Side-chain substitutions in a minibinder designed against an ester cyclase

The target was an ester cyclase from Brevifollis gellanilyticus, possibly a single domain of it.

Target sequence: MTAVRQTCNLAGMSQPLTPRQVATQWFQRIWNERDESTITELMAPDAHGTHEGGVESHGPEDFKNFFRDLIRTFPDMRIELLDTVAEGEKVFVRWKAKGTHQGDNFGITATQQPHEFCGVSWLVVRDGRIVEGGDCWNLHGLISRMAAAA

Starting minibinder sequence: MKRLDDSDLSLLERQFFATAFEAVEAGLKIEFYEKLIKRKAKTPNGRAKILRYVNKYGPPEARRFFRRVLR

Predicted starting complex, target first:
């Protein structure tokens, strides 16, 4: 059973994290603290994702592999949450990421140059866990800038 | 319930190939992606993983192109 992160109410009874709280913890703990355990803690085992490029993901292991691949490429990556909008079960986050190209990827040898990229992610949260989500960012633009710096 | 054929490539790698497939199908930036994919395919294991993914997921023009390029 995956643990659900919770907060207490006035009566001392714990309650599931809200979609906004889940999104904040997701981005901060994963990308700024490198806390991979957040993925299994906050994502439902059967969660489905739709991501940049129209590619689908299934479950926490897919996202763990994405996390590992991206951190290997940009070991110093940090993310800034620019806007967060929540309504009902849904939360949308506009973000900016920065990192130094220190790991080979995309057929491009590490250039040691800084890069920045922006995007939007969305999550559907039920009982404090992500059950569906996705992102849209400009992967081609990032690859092009990395290749030009090579 | 994972997608059967995702075990060999990460989500980020699959997104990279989705971008490359679109470029080839559109007839745009073909040389750019050809160079990058050839570099990823330098090892026999890397080449085999790429061809397996292209053969299973590549649309018709992308399949023909990358099979020829990675011969």
């Amino acid at each position: 059973m995956t643990a659900v992160r919770q907060t207490c109410n006035l009566a001392g009874m714990s309650q599931p994290l809200t979609p906004r709280q889940v999104a904040t913890q997701w981005f901060q703990r994963i990308w700024n603290e490198r806390d991979e355990s957040t993925i299994t803690e906050l994502m439902a085992p059967d969660a489905h994702g739709t991501h940049e490029g129209g590619v689908e993901s299934h479950g926490p292991e897919d996202f763990k592999n994405f996390f590992r691949d991206l951190i290997r490429t940009f070991p110093d990556m940090r993310i800034e949450l620019l806007d967060t909008v929540a309504e009902g079960e849904k939360v949308f986050v506009r973000w900016k990421a920065k990192g130094t190209h220190q790991g080979d990827n995309f057929g491009i040898t590490a250039t040691q140059q800084p890069h920045e990229f922006c995007g939007v992610s969305w999550l559907v949260v039920r009982d404090g866990r992500i059950v569906e989500g996705g992102d849209c960012w400009n992967l081609h633009g990032l690859i092009s800038r990395m290749a030009a710096a090579a | 319930m994972k997608r059967l054929d995702d075990s060999d490539l990460s989500l980020l790698e699959r997104q990279f190939f989705a971008t490359a497939f679109e470029a080839v199908e559109a007839g745009l930036k073909i040389e750019f992606y050809e160079k990058l994919i050839k570099r990823k395919a330098k090892t026999p294991n890397g080449r085999a993983k790429i061809l397996r993914y292209v053969n299973k997921y590549g649309p018709p023009e992308a399949r023909r192109f990358f099979r020829r390029v990675l011969r």

All structures and effects on binding were predicted by computer, and none was measured.

The first variant carried D6K. The binder's Asp6 lay in the N-terminal loop, near the like charge of the target's Asp62. In the prediction, D6K made the binder neither tighter nor looser than the starting design, which was retained. Lys6 found no steady partner, suggesting that the original repulsion had cost little.

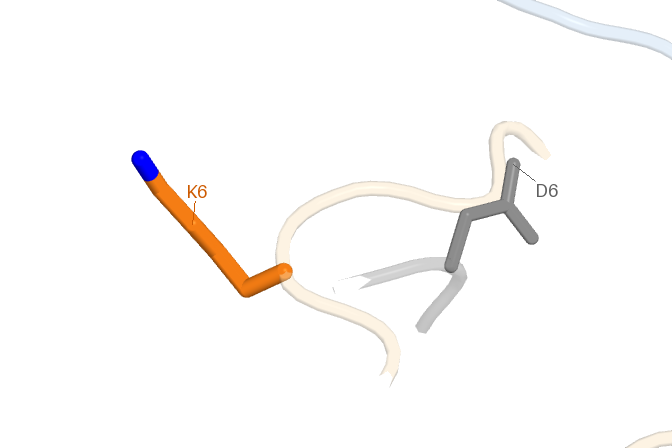
D6K, with the old binder laid onto the new pose, the old side chain gray, the new one orange and no target residue (blue in close-ups) near enough to draw. Dashes in these pictures mark polar contacts in a single prediction; the description keeps to bonds found in a majority of the models.

The next variant combined L12G, F16M and Y33N. In the binder's first helix, Leu12 packed against the target's Phe66, Asp69, Leu70, Phe106, Trp137 and Leu139, and Phe16 against Phe106 and Ile143. Tyr33, in the second helix, leaned on and hydrogen-bonded to the target's His140. These substitutions seemed to leave predicted affinity far lower and were discarded. No reliable pose emerged. Together they removed much nonpolar surface, and glycine may also have weakened the helix.

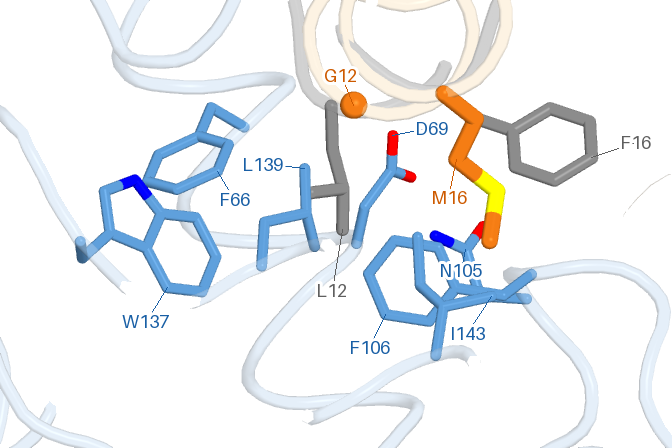
L12G and F16M with the target's Phe66, Asp69, Phe106, Trp137, Leu139 and Ile143.

L11A, T19I and K40E followed. The binder's Leu11 (first helix) nestled among the target's His51, Val55, Ser57 and Phe66, while Thr19 (first helix) touched His140 and Lys40 (second helix) touched Phe106. The modeled interface was much less stable, and the starting design stood. The binder could not be placed with confidence. Alanine probably left the Leu11 site underfilled, although the other substitutions may have contributed.

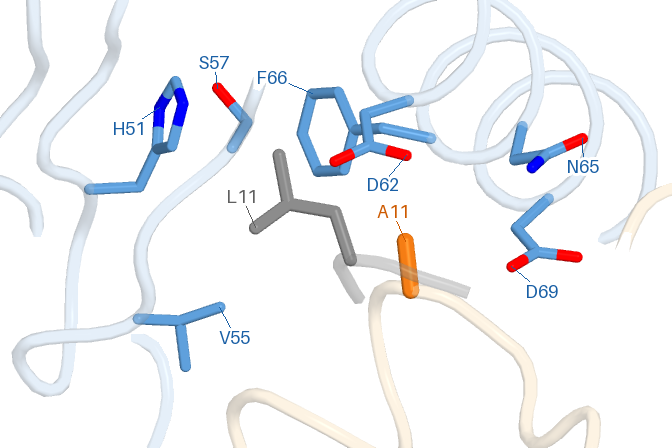
L11A with the target's His51, Val55, Ser57 and Phe66.

F32L replaced a ring in the binder's second helix that rested on the target's Ile143 and Ala147. When it was modeled, the complex was stabilized, and this became the best design so far. Leu32 only grazed the target's Ser144 and Ala147, and the binder's Leu12 lost contact with Trp137. The contacts did not explain the gain, though a smaller side chain may have been easier to accommodate.

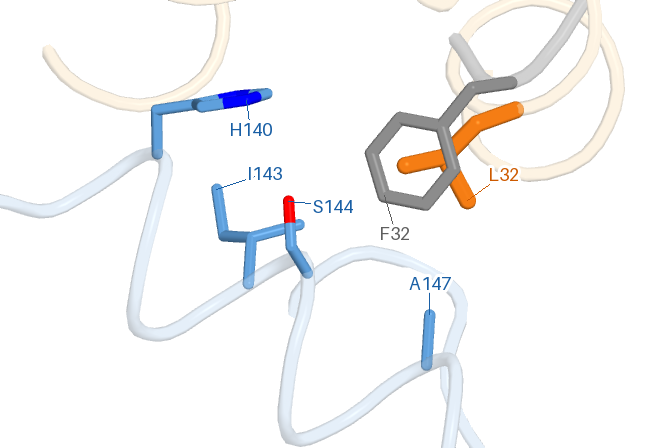
F32L with the target's His140, Ile143, Ser144 and Ala147.

F16I exchanged the binder's ring lying against the target's Phe106 and Ile143 for a branched aliphatic side chain. Set against the best design so far, this variant was a weaker predicted binder and was dropped. Ile16 kept both partners, but other contacts shifted: the binder's Leu12 and Gln15 reached the target's Trp137, while Leu11 left Val55 and Leu36 left Ile108. A flat ring probably suited the target's Phe106 better, and isoleucine is also less favorable in a helix.

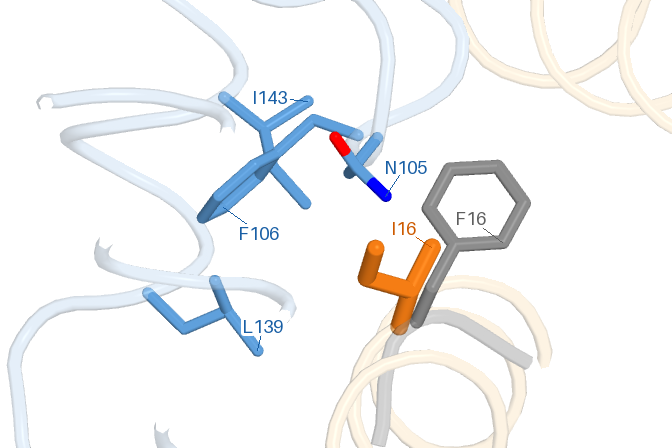
F16I with the target's Asn105, Phe106, Leu139 and Ile143.

K29L was paired with K40Q. The binder's Lys29, in the loop after the first helix, lay against the target's His140, and Lys40 against Phe106. With these substitutions, the predicted association deteriorated, and neither was kept. Leu29 still met the target's His140, and Gln40 touched Gly107 as well as Phe106, so the contacts offered no clear cause.

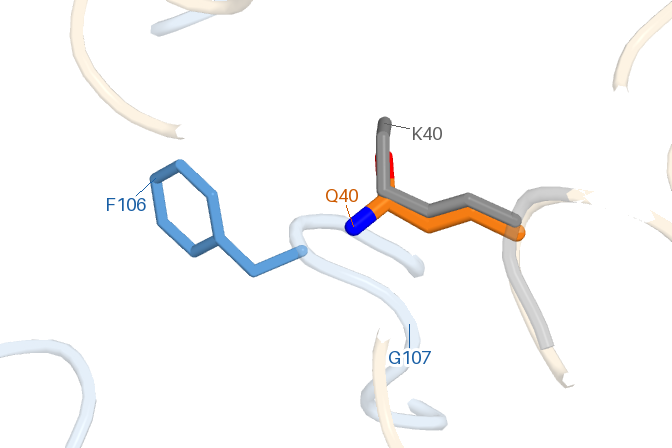
K40Q with the target's Phe106 and Gly107.

K29E and L32A altered the binder's lysine beside the target's His140 and its leucine at the edge of Ser144 and Ala147. The pair was predicted to make the binder far looser than the best design so far, and was rejected. Glu29 had no lasting contact, Ala32 merely brushed the target's Ala147, and the binder's Arg39 lost a hydrogen bond to the backbone of Gly107. Alanine may have been too small to support this edge, but the charge reversal could equally have been responsible.

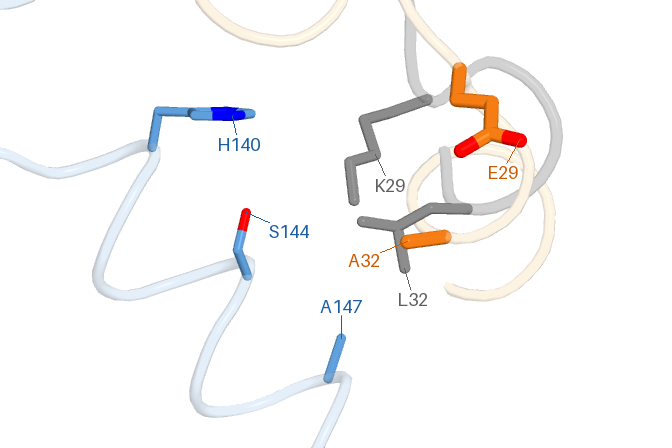
L32A and K29E with the target's His140, Ser144 and Ala147.

K2Q, L11Y and Y33H came next. The binder's Lys2 skimmed the target's His58, Leu11 filled the site between Val55 and Phe66, and Tyr33 bonded to His140. Computed affinity appeared much lower, with no dependable pose, and the variant was set aside. Tyrosine may have been too large for the Leu11 site, or histidine too short to replace Tyr33.

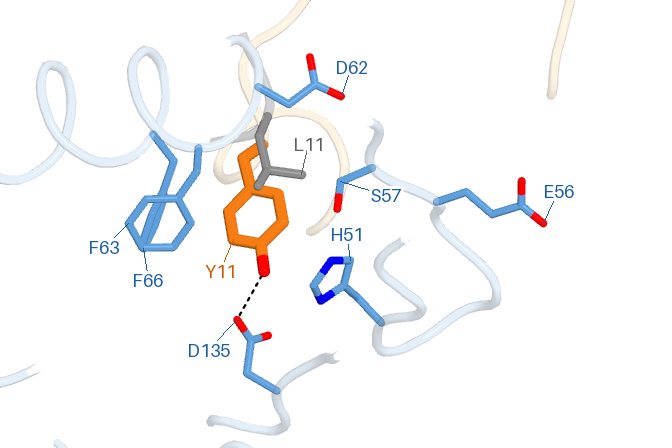
L11Y with the target's His51, Ser57, Asp62, Phe66 and Asp135.

Another variant contained L4M, L12V and R14N. The binder's Leu4, in the N-terminal loop, touched the target's His58, and Leu12 lay against Phe66, Asp69, Leu70 and Phe106. Arg14, in the first helix, packed against the target's Val55, hydrogen-bonded to the backbone of Glu56 and formed a salt bridge with Asp62. The predicted interface was far less stable, and nothing was carried forward. The binding pose was uncertain. Valine has less reach than leucine, and asparagine cannot form a salt bridge, so either could have mattered.

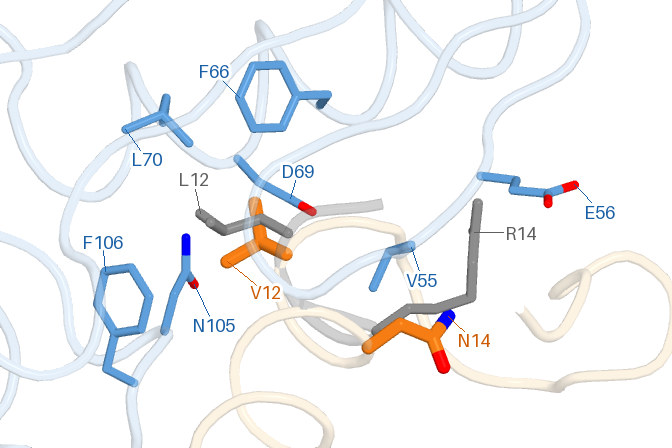
L12V and R14N with the target's Val55, Glu56, Phe66, Leu70 and Phe106.

L4G removed the binder's side chain that touched the target's His58. When it was modeled, the complex was essentially unaffected, and Leu4 was retained. Gly4 made no steady contact, implying that this peripheral packing was dispensable.

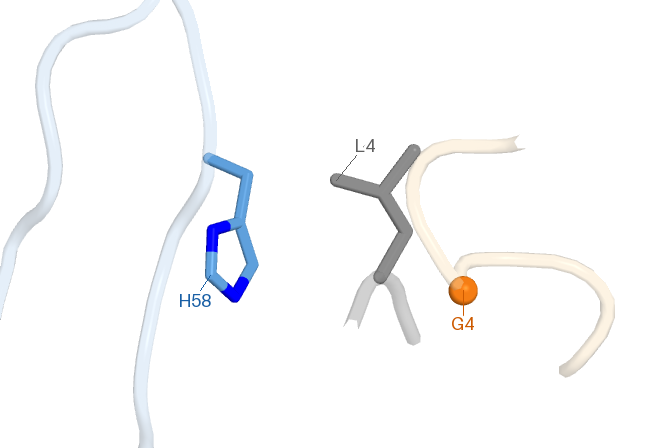
L4G with the target's His58.

S10T was combined with A23K. The binder's Ser10, just before the first helix, hydrogen-bonded to the target's Asp69, whereas Ala23, within that helix, had no regular partner. This variant was a stronger predicted binder and became the best design so far. Thr10 kept the hydrogen bond and packed against the target's Asn65 and Asp69, while Lys23 lightly touched His140. The binder's Leu12 and Gln15 also reached the target's Trp137, although some contacts elsewhere lapsed. Threonine plausibly helped by adding a methyl group while preserving the hydroxyl, but its effect was not separated from that of Lys23.

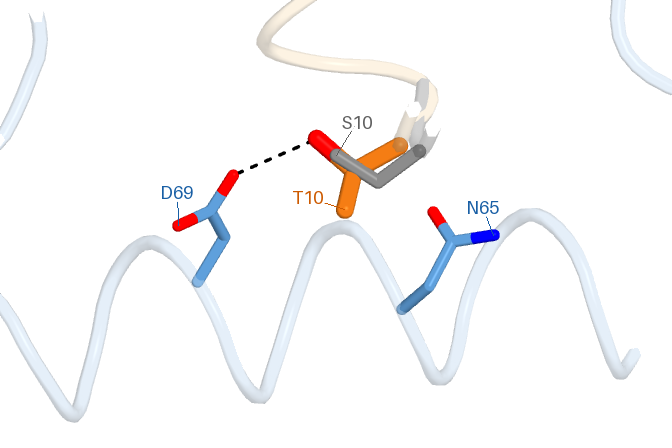
S10T with the target's Asn65 and Asp69.

E22Q, A26D and G46A changed binder residues in the first and third helices that had no steady contact with the target. With them, the predicted association seemed to hold, and the best design so far was unchanged. The new side chains likewise stayed clear of the target, which probably explained the tolerance.

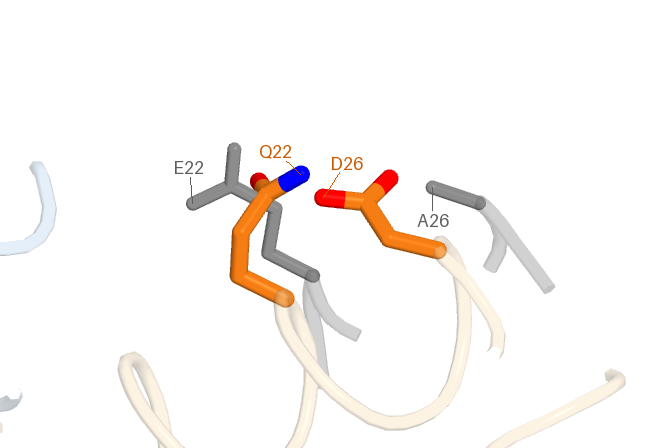
E22Q and A26D, with no target residue near enough to draw.

L12K and E13T were introduced together. The binder's Leu12 sat in the largely nonpolar patch around the target's Phe66, Leu70 and Phe106, and Glu13 lay near the like charge of Asp69. They were predicted to make the binder much looser and were not adopted. No trustworthy pose was obtained. Burying a charged lysine in that patch probably outweighed any relief of repulsion, consistent with the large losses in the other variants lacking Leu12.

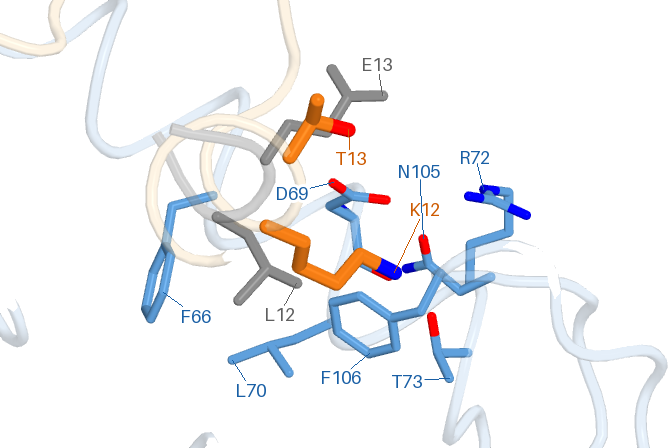
L12K and E13T, laid onto the earlier design's pose, with the target's Phe66, Asp69, Leu70, Arg72 and Phe106.

K29A, R39N and K40L removed three positive charges from the binder. Lys29 by now had no steady partner, while Arg39 and Lys40, in the second helix, rested on the target's Gly107 and Phe106, respectively. Predicted affinity appeared higher, making this the best design so far. Ala29 grazed the target's His140, Asn39 touched Gly107 and hydrogen-bonded to its backbone, and Leu40 covered Phe106 and Gly107. A short amide and a nonpolar side chain plausibly suited this target loop. Gln40 had reached the same residues in a variant that fared worse, so side-chain character may have mattered, though no substitution was tested alone.

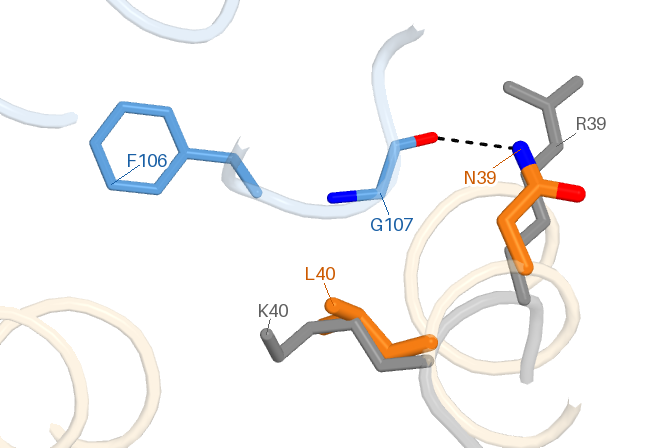
K40L and R39N with the target's Phe106 and Gly107.

D6K was then paired with E34A, in the binder's second helix. Neither original residue now engaged the target. The modeled interface was about as stable as before, and neither substitution was kept. Lys6 and Ala34 also found no partner, and a new contact between the binder's Tyr33 and the target's Ile143 brought no evident benefit.

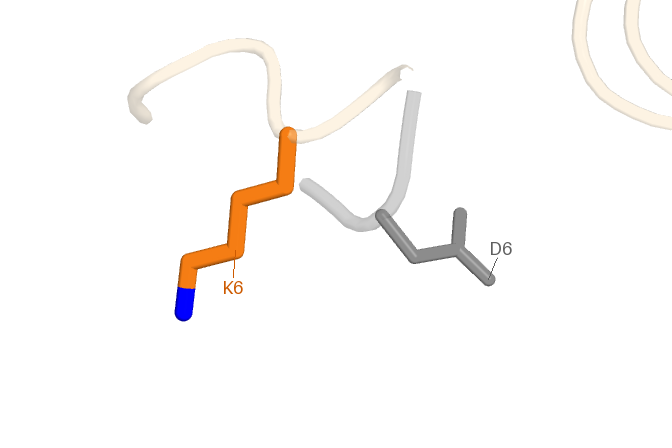
D6K, with no target residue within drawing range.

D6K, E22Q and N55E, the last in the binder's third helix, all replaced residues without steady target contacts. When they were modeled, the complex was destabilized, and the variant was discarded. The new residues also stayed off the target, while the binder's Gln15 traded a hydrogen bond to the backbone of the target's Glu52 for one to Trp137. Because D6K and E22Q had been tolerated elsewhere, N55E was a possible cause, but the contacts gave no clear mechanism.

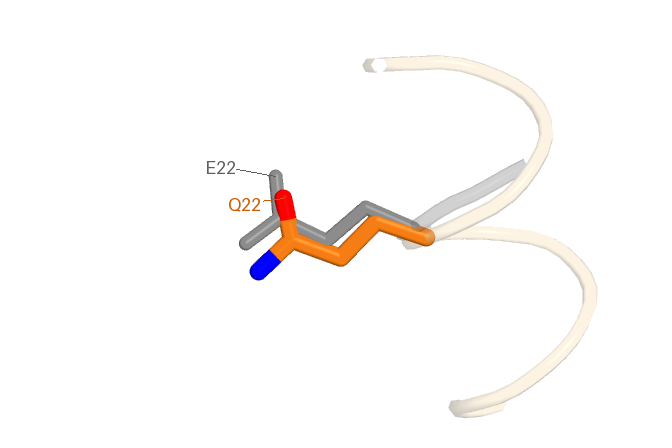
E22Q, with no target residue close enough to show.

R3K, L4G and E22Q were examined together. Of the original binder residues, only Arg3, in the N-terminal loop, reached the target, brushing His58. The variant was an equivalent predicted binder and did not replace the best design so far. Lys3 and Gly4 made no steady contact, and Gln22 hydrogen-bonded to the backbone of the target's Gly53. Such a peripheral bond may gain little over bonding to water.

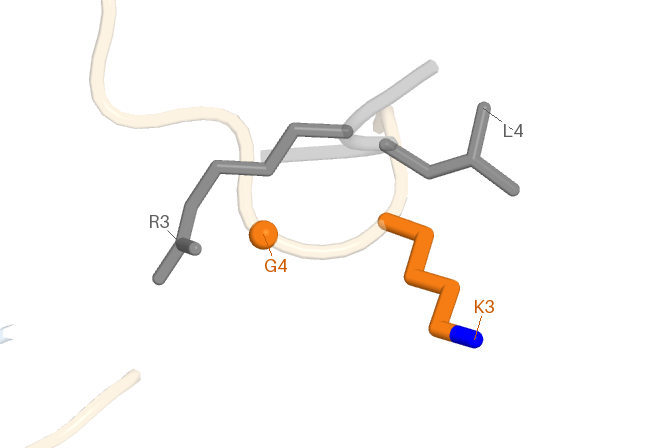
R3K and L4G, with the old binder laid onto the new pose and no target residue near enough to draw.

D6K was tested alone again, with the binder's Asp6 now free of the target. The predicted association seemed to hold, and Asp6 was retained. Lys6 again had no partner, suggesting that charge here mattered little.

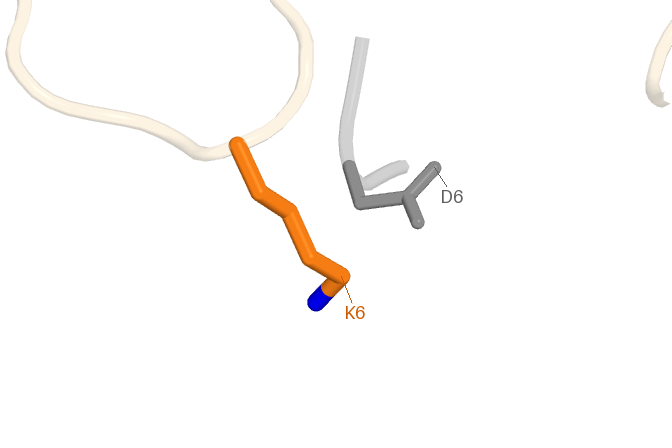
D6K, with the old binder laid onto the new pose and no target residue in range.

E25D shortened an acidic side chain in the binder's first helix that had no steady target contact. It was predicted to make the binder neither tighter nor looser and was not kept. Asp25 also stayed off the target. Small shifts elsewhere, including a new hydrogen bond from the binder's Leu11 backbone to the target's Asn65 and lost packing of Leu40 on Phe106, had no apparent net effect.

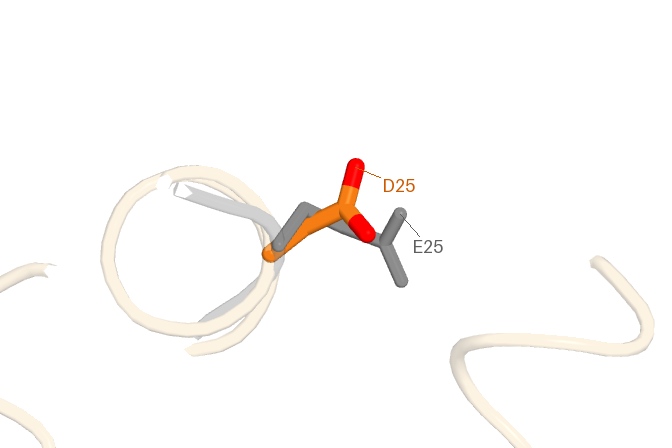
E25D, with no target residue close enough to draw.

The best design overall carried S10T, A23K, K29A, F32L, R39N and K40L. It was predicted to bind far better than the starting design, and its interface was modeled with confidence.

Final minibinder sequence: MKRLDDSDLTLLERQFFATAFEKVEAGLAIELYEKLIKNLAKTPNGRAKILRYVNKYGPPEARRFFRRVLR

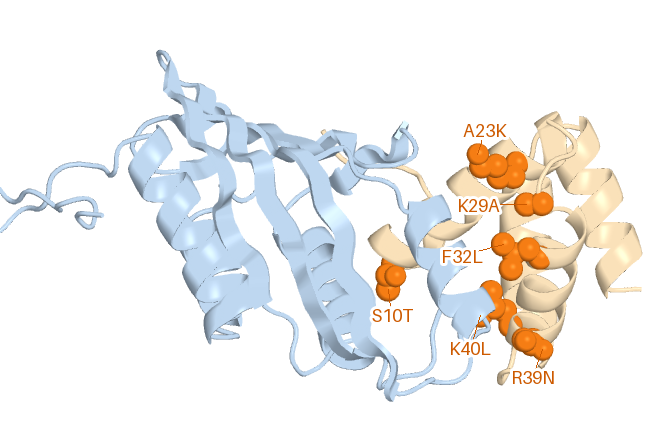
The final complex, with the target pale blue, the binder pale orange and side chains that differ from the start as orange spheres.

The predictions favored a nonpolar center on the binder's first helix: Leu11 between the target's Val55 and Phe66, Leu12 against Phe66, Leu70 and Phe106, and aromatic Phe16 against Phe106 and Ile143. Around it, the favored design placed a hydroxyl (Thr10) at the target's Asp69, a long cation (Arg14) at Asp62, an amide (Gln15) at the Glu52 backbone and a hydrogen-bonding ring (Tyr33) at His140. On the second helix, leucine was preferred to phenylalanine at position 32, and Leu36, Asn39 and Leu40 covered the target's loop from Phe106 to Ile108.

The predictions argued against isoleucine at binder position 16, and against shrinking, enlarging or charging the central leucines, although those were only ever changed alongside other residues. Substitutions in the N-terminal tail or away from the interface offered no predicted gain.